The target is a nuclear transport factor 2 family protein from Sciscionella.

Target sequence: MSNTPNAGQVLRNCVELLEQGQFTEAIERYYADDVVVEHAFGIADPSRWEGKRALLEHLANAGPSTAREFHVRNVVLYEGADPEVAIVEWDTEGVSAVGKPFKAANLLVARVRGGRIVHSRDYHDHLRLAAANDALPGLVEALS

Starting minibinder sequence: MKNLTKEEFEKKFGVELVVFKNNVVLIESKSTGRYLSFKVYPEDKSYKLANFKDSMDDEDLELIEKIFKELI

The two are predicted to dock like this:
Amino acid sequence: MSNTPNAGQVLRNCVELLEQGQFTEAIERYYADDVVVEHAFGIADPSRWEGKRALLEHLANAGPSTAREFHVRNVVLYEGADPEVAIVEWDTEGVSAVGKPFKAANLLVARVRGGRIVHSRDYHDHLRLAAANDALPGLVEALS
Amino acid sequence: MKNLTKEEFEKKFGVELVVFKNNVVLIESKSTGRYLSFKVYPEDKSYKLANFKDSMDDEDLELIEKIFKELI
Repeated sequence: MSNTPNAGQVLRNCVELLEQGQFTEAIERYYADDVVVEHAFGIADPSRWEGKRALLEHLANAGPSTAREFHVRNVVLYEGADPEVAIVEWDTEGVSAVGKPFKAANLLVARVRGGRIVHSRDYHDHLRLAAANDALPGLVEALS
Repeated sequence: MKNLTKEEFEKKFGVELVVFKNNVVLIESKSTGRYLSFKVYPEDKSYKLANFKDSMDDEDLELIEKIFKELI
């Protein structure tokens, strides 16, 4: 009988906390202290965070808590051939800090070891989020 | 944070102040090493935790309340 959750279970538990707005708890409980998180479609620097503290700082500055409303919908989890890897996709919807409604699709690919995420490649809809936050001109400039 | 510098705040509450922006507070408790965070809603005189309350001891909850009162 195993007491160690597999990658799929870790990711499901993490997302349940994220769904309830418990972002700091999700990171504290399910991410390794030396985790690496990357925004695979990242446009402006930084798009990579090394360590739990850097990730928490990023989320506090630019993450879901900055929105007026933030909801997680349509969570689907996938497990593959590599037992350390799981994938989750979900939708976010809400109202931005400047009062604009948004919807965005998201996915992350997580590697789990010792019951904690050690590496995550996160795929977000940066264009929709930038538009919702009146930040699209700055994003266009960064790509030019 | 009225007239406190970052250093005065950190000494007063025994924390490292990691983020204070857009009414979001992220601290690291020096006594436990835990990261604690909450968002302040000034119009409602309330806050919302980003930590699961069952995972925090009474001292962390008291700390958050003291900081919240300093901010409003």

All structures and changes in binding described here are computed, and none has been checked by experiment.

The first variant swaps V to Y at position 18 and L to D at position 36 of the binder. V18, on the first strand, packs against the target's R53 and E57, while L36, on the third, only grazes target T24. With these swaps, predicted affinity falls sharply relative to the starting design, our initial reference. No reliable pose emerges. The ring may crowd the target helix, or the charge may disturb the binder's sheet.

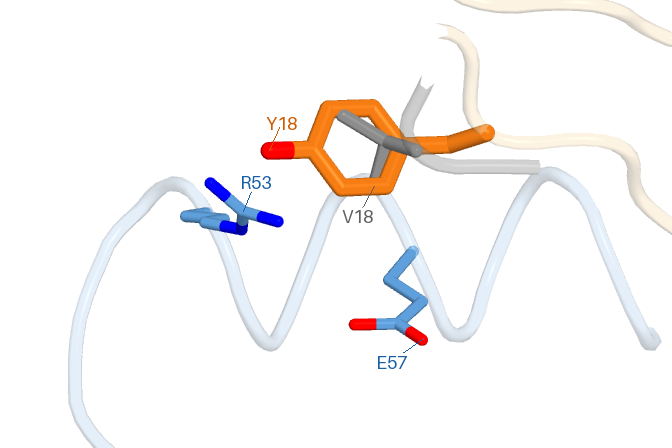
V to Y at position 18 beside target R53 and E57, overlaid on the earlier pose, with the old side chain gray, the new one orange and target residues blue. Dashes in these pictures mark polar contacts in a single prediction; the text goes by what most predictions agree on, which may be fewer bonds.

The next variant combines V to W at position 18 with K to H at position 21, where the lysine brushes target N61. For this variant, computed affinity declines steeply. The binder again has no dependable placement. Both aromatic swaps at 18 suggest limited room there, though neither is tested alone.

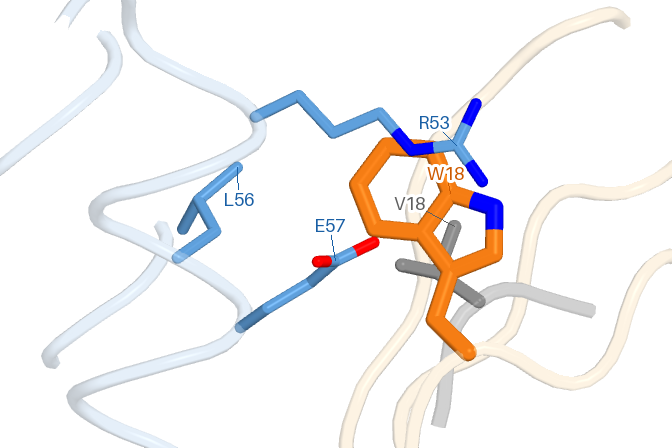
V to W at position 18, with target R53, L56 and E57.

S to E at position 55 replaces a loop serine that hydrogen-bonds to target E25. The swap appears inconsequential for predicted binding. The glutamate forms a salt bridge with target R29 but also sits near the like charge of E25, so attraction and repulsion may cancel.

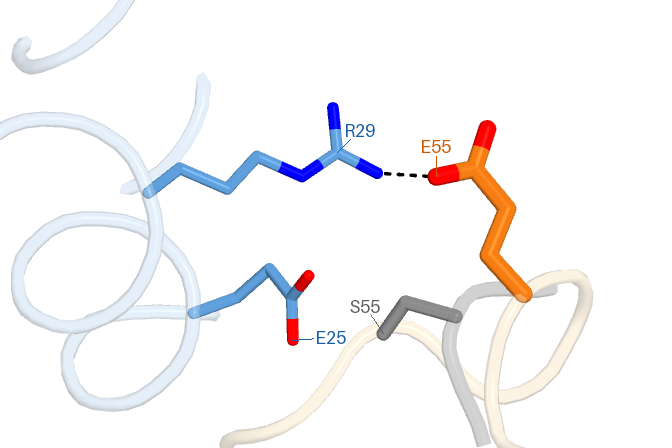
S to E at position 55, with target E25 and R29.

V to K at position 19 comes with E to Q at position 28. V19 packs on target E57, A60 and N61, and the binder's E28, on the second strand, forms a salt bridge with target R53. Modelling the pair suggests poorer binding. K19 keeps only N61, Q28 hardly reaches R53, and binder V18 also loses R53. Reduced packing and the missing charge pair could both contribute.

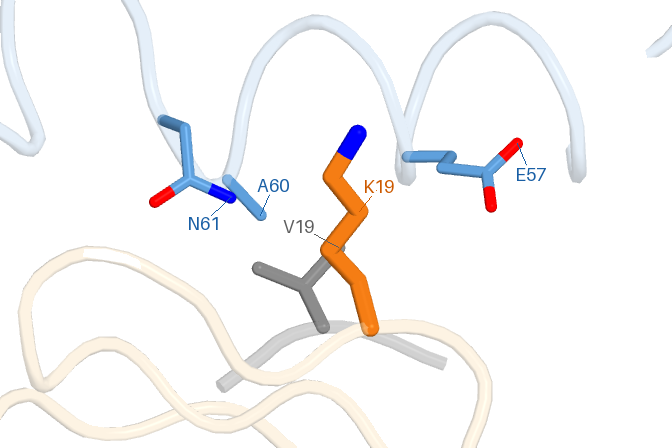
V to K at position 19, with target E57, A60 and N61.

Next are Y to R at position 35 and A to K at position 50. Y35, on the third strand, packs against target E28, R53 and L56 and makes a backbone hydrogen bond to that E28. A50, in a loop, pairs its backbone with those of target T24 and E25. Introduced into the binder, the swaps give a predicted affinity that is severely compromised. The pose is uncertain, but trading a well-packed ring for a positive charge beside target R53 is a plausible cause.

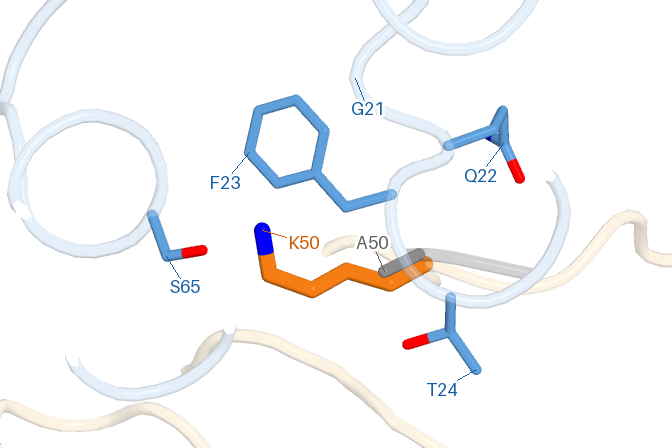
A to K at position 50, with target G21, Q22, F23, T24 and S65.

E to T at position 28 and A to V at position 50 alter the same salt bridge to target R53 and the same backbone pairing with target T24 and E25. What happens to computed binding is that it goes down. There is no trustworthy pose to inspect. Threonine cannot supply the charge, and branched valine may suit the loop poorly.

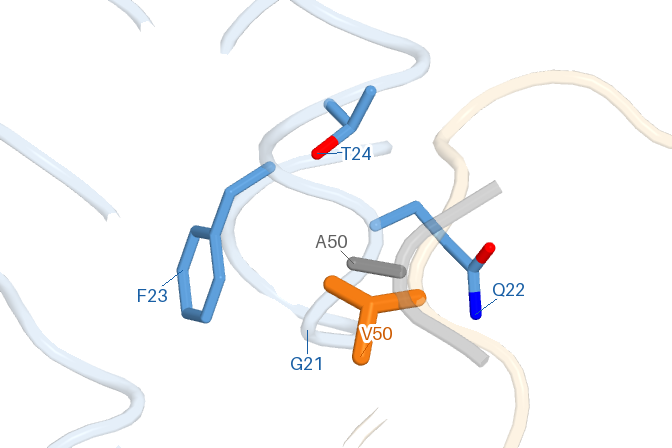
V to what lies nearby: A to V at position 50, overlaid on the earlier pose, with target G21, Q22, F23 and T24.

V to D at position 24 is paired with Y to H at position 35. V24, on the second strand, rests on target A60, and Y35 covers target E28, R53 and L56. With these swaps, predicted affinity drops a long way. The complex cannot be placed with confidence. Both swaps make packing residues more polar, which probably makes them costlier to bury.

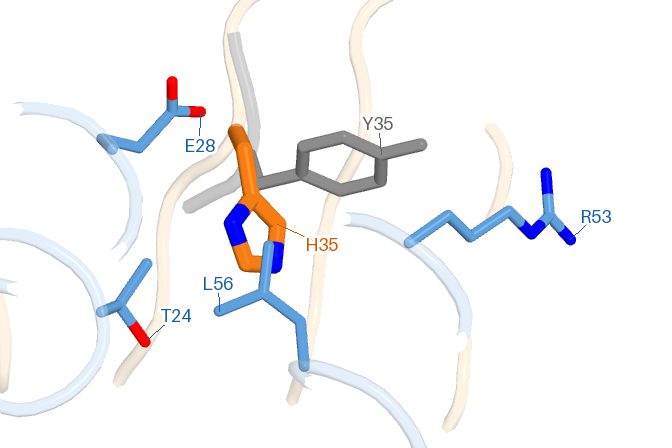
Y to H at position 35, overlaid on the earlier pose, with target T24, E28, R53 and L56.

F to A at position 52 trims a loop residue that packs on target E25 and makes a backbone hydrogen bond to target Q22. For this variant, predicted affinity improves, and it becomes the reference. A52 still packs on E25 and now directs its backbone bond there. Binder A50 gains backbone pairing with target F23, and binder K39 bonds to the backbone of target T66. Removing the ring seems to let the loop settle more snugly.

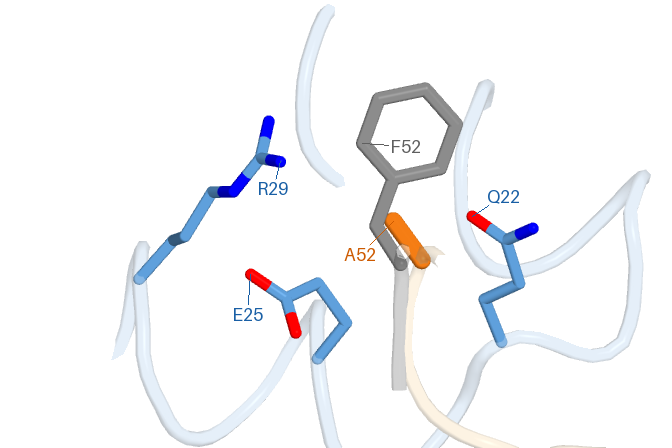
F to A at position 52, with target Q22, E25 and R29.

On this new reference come E to Q at position 16 and N to I at position 51. E16, on the first strand, forms a salt bridge with target R53, while N51 in the loop packs on target T24 and hydrogen-bonds to E25. The pair appears strongly detrimental to modelled binding. No credible pose results. Glutamine lacks the charge and isoleucine the polar group, and either loss could matter.

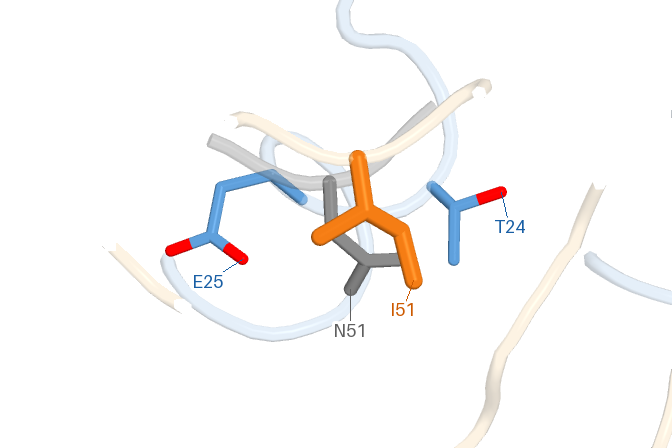
N to I at position 51, with target T24 and E25.

R to S at position 34 removes a third-strand arginine that forms a salt bridge with target E25. The calculation suggests essentially unchanged binding. S34 merely skims target E28, and the hydrogen bonds from binder S37 to target T24 and binder N51 to target E25 disappear. The bridge seems dispensable, perhaps because water competes for these charges.

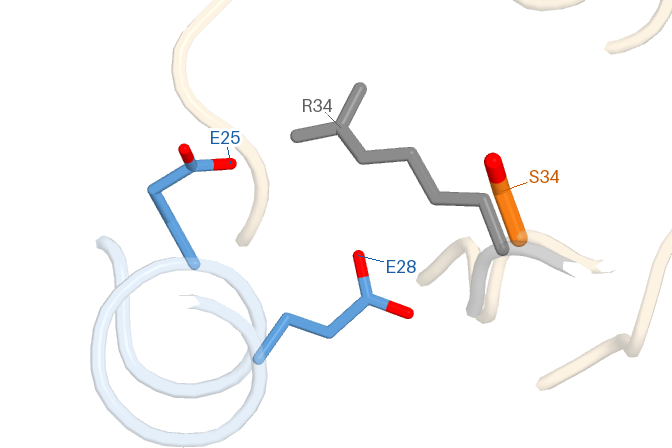
R to S at position 34, with target E25 and E28.

E to D at position 16 shortens the acid that pairs with target R53. Introduced alone, it gives a predicted affinity that is conserved. D16 keeps the salt bridge, although binder K39 loses its bond to target T66. Either length of acid apparently reaches the arginine.

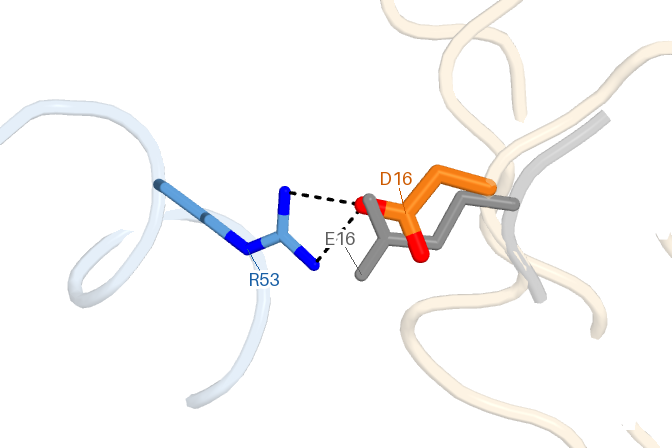
E to D at position 16, with target R53.

A to D at position 50 and N to T at position 51 change adjacent loop residues. A50 pairs with the backbone of target F23, T24 and E25, and N51 contacts T24 and E25. Predicted binding goes down. D50 packs on and hydrogen-bonds to T24 but retains backbone pairing only with F23, while T51 scarcely meets E25. Binder A52 loses its backbone bond to E25 too. The new side-chain contacts seem a poor exchange for the loop's backbone pairing.

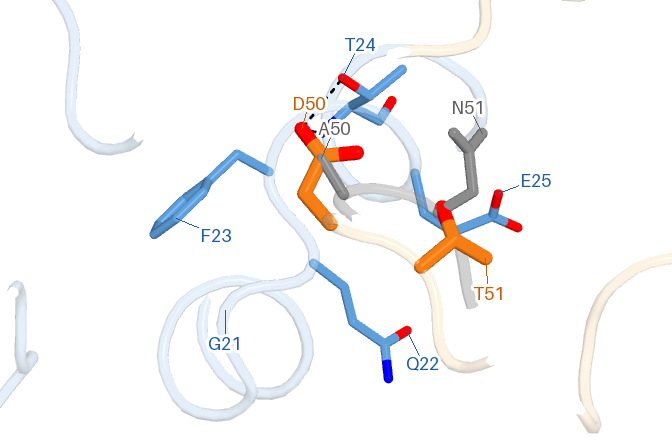
A to D at position 50 and N to T at position 51, with target G21 through E25.

R to Y at position 34 accompanies Y to F at position 35. R34 bridges to target E25, and Y35 lies against target E28, R53 and L56. With these swaps, computed affinity falls heavily. The binder shifts, putting Y34 on target A97 and V98 and F35 on target N133 and A135. Since position 34 tolerates serine, losing its charge is unlikely to be the whole explanation. The added ring or the missing hydroxyl at 35 may be involved.

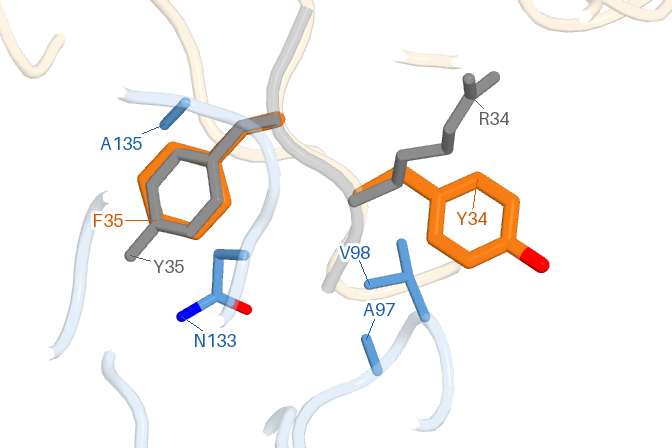
R to Y at position 34 and Y to F at position 35, with target A97, V98, N133 and A135 and the old binder overlaid on the new pose.

L to S at position 26 changes a second-strand leucine that packs on target L56 and A60. For this variant, predicted affinity declines markedly. S26 is left just touching A60, binder Y35 slips off target R53, and binder S37 loses its bond to target T24. This single swap suggests that the leucine is a hydrophobic anchor that also steadies its neighbors.

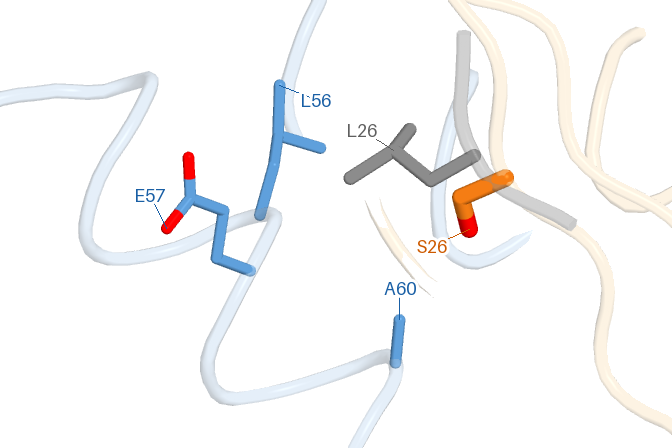
L to S at position 26, with target L56, E57 and A60.

R to K at position 34 is combined with L to D at position 36. R34 pairs with target E25, and L36 lightly touches target T24. Together they appear very detrimental to predicted binding. The pose moves: K34 packs on target E28, D36 has no stable contact, and binder V19 and L26 leave target A60. Both variants carrying D36 fare badly, so the leucine may support the binder's fold, though its swap is never isolated.

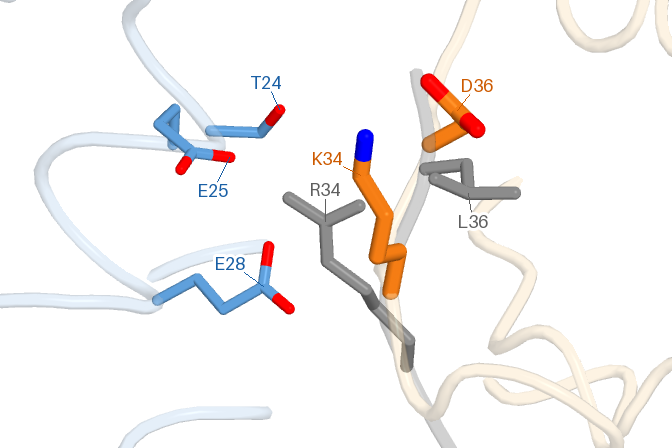
R to K at position 34 and L to D at position 36, with target T24, E25 and E28.

V to H at position 19 replaces a valine that, in the current reference, packs on target E57 and A60. Modelling suggests about the same binding. H19 lies on A60 and N61 instead, so a ring evidently fits, apparently trading one contact for another of similar worth.

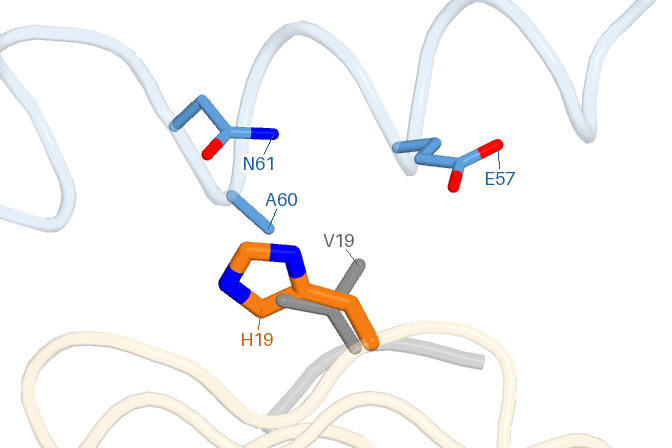
V to H at position 19, with target E57, A60 and N61.

V to I at position 24 comes with A to F at position 50. V24 now packs on target A60 and S65, and A50 pairs with the backbone of target F23 through E25. Introduced together, the swaps give a predicted affinity that is improved, and this variant becomes the reference. I24 packs on target S65 and T66, while F50 preserves the backbone pairing and adds packing on F23 and S65. The extra nonpolar surface probably outweighs the hydrogen bonds lost by binder K39 and N51, though neither swap can be credited alone.

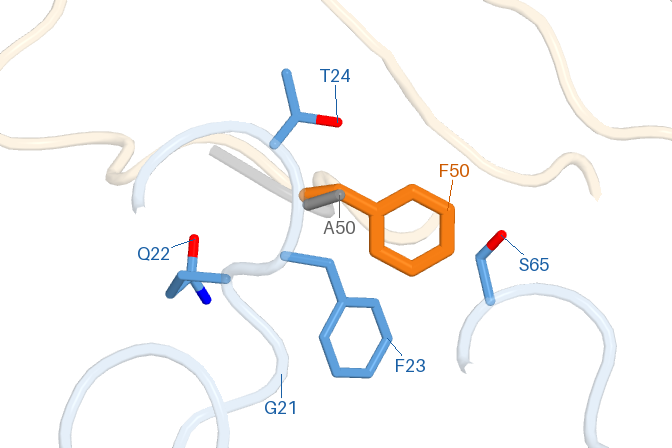
A to F at position 50, with target G21, Q22, F23, T24 and S65.

E to D at position 16 returns, now with V to F at position 19. E16 packs on and bridges to target R53, and V19 touches target E57 and A60. Computed binding goes up, making this the reference. D16 holds the salt bridge, and F19 packs on A60 and N61. Because D16 alone was neutral in an earlier reference, the phenylalanine is the likelier contributor, perhaps covering that patch with a less polar ring than histidine.

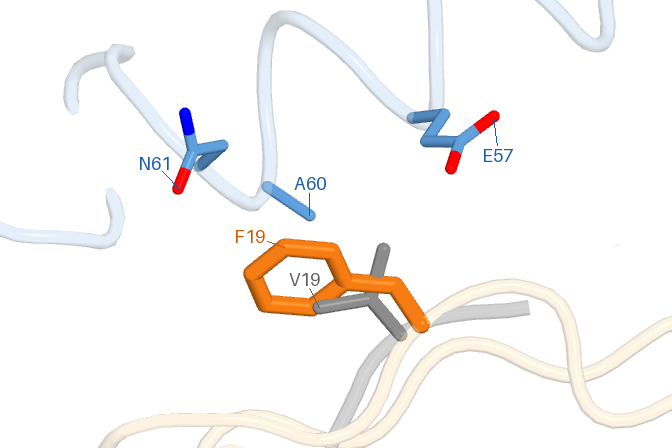
V to F at position 19, with target E57, A60 and N61.

F to Y at position 19 is joined by R to H at position 34. F19 packs on target A60 and N61, and R34 by now only brushes target E28. With these swaps, predicted affinity stays about where it was, and the reference stands. Y19 keeps the packing and adds a hydrogen bond to N61, while H34 remains marginal. Binder N51 gains bonds to target Q22 and E25 as binder S55 loses its bond to E25, with no evident net benefit.

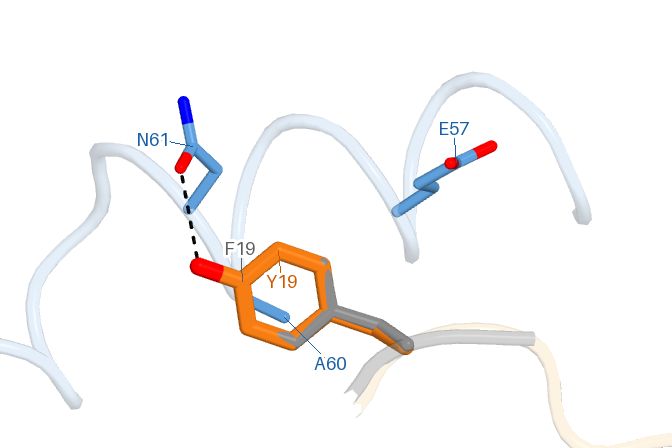
F to Y at position 19, with target E57, A60 and N61.

The best design overall carries D16, F19, I24, F50 and A52. It has a confidently modelled interface and is predicted to bind far better than the starting design.

Final sequence: MKNLTKEEFEKKFGVDLVFFKNNIVLIESKSTGRYLSFKVYPEDKSYKLFNAKDSMDDEDLELIEKIFKELI

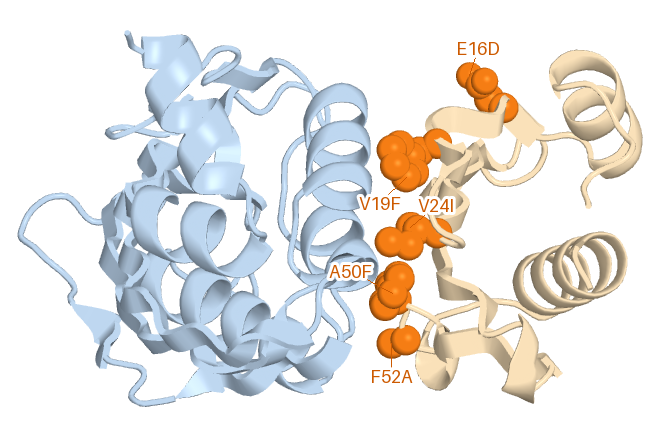
The final complex, with the target pale blue, the binder pale orange and the side chains that differ from the start as orange spheres.

The predictions favor a binder that lays nonpolar side chains along the target's helical surface from R53 to T66. Leucine at binder position 26, against target L56, has the most direct support. Around it they favor tyrosine at 35 over target E28, K52, R53 and L56, a compact valine at 18, phenylalanine or tyrosine at 19 over target A60 and N61, and isoleucine at 24 against target S65 and T66. An acid of either length at 16 pairs with target R53.

They also favor a loop whose backbone pairs with target F23 through E25, with phenylalanine at binder position 50, asparagine at 51 and a small alanine at 52. Positions 34 and 55 are more forgiving, since removing a salt bridge at the former or adding one at the latter changes little.

The clearest things to avoid are a small polar residue at 26 and a return to phenylalanine at 52. On the weaker evidence of paired swaps, the predictions also discourage large rings at 18, aspartate at 24, 36 or 50, replacing Y35, and neutralizing the binder's acids at 16 and 28.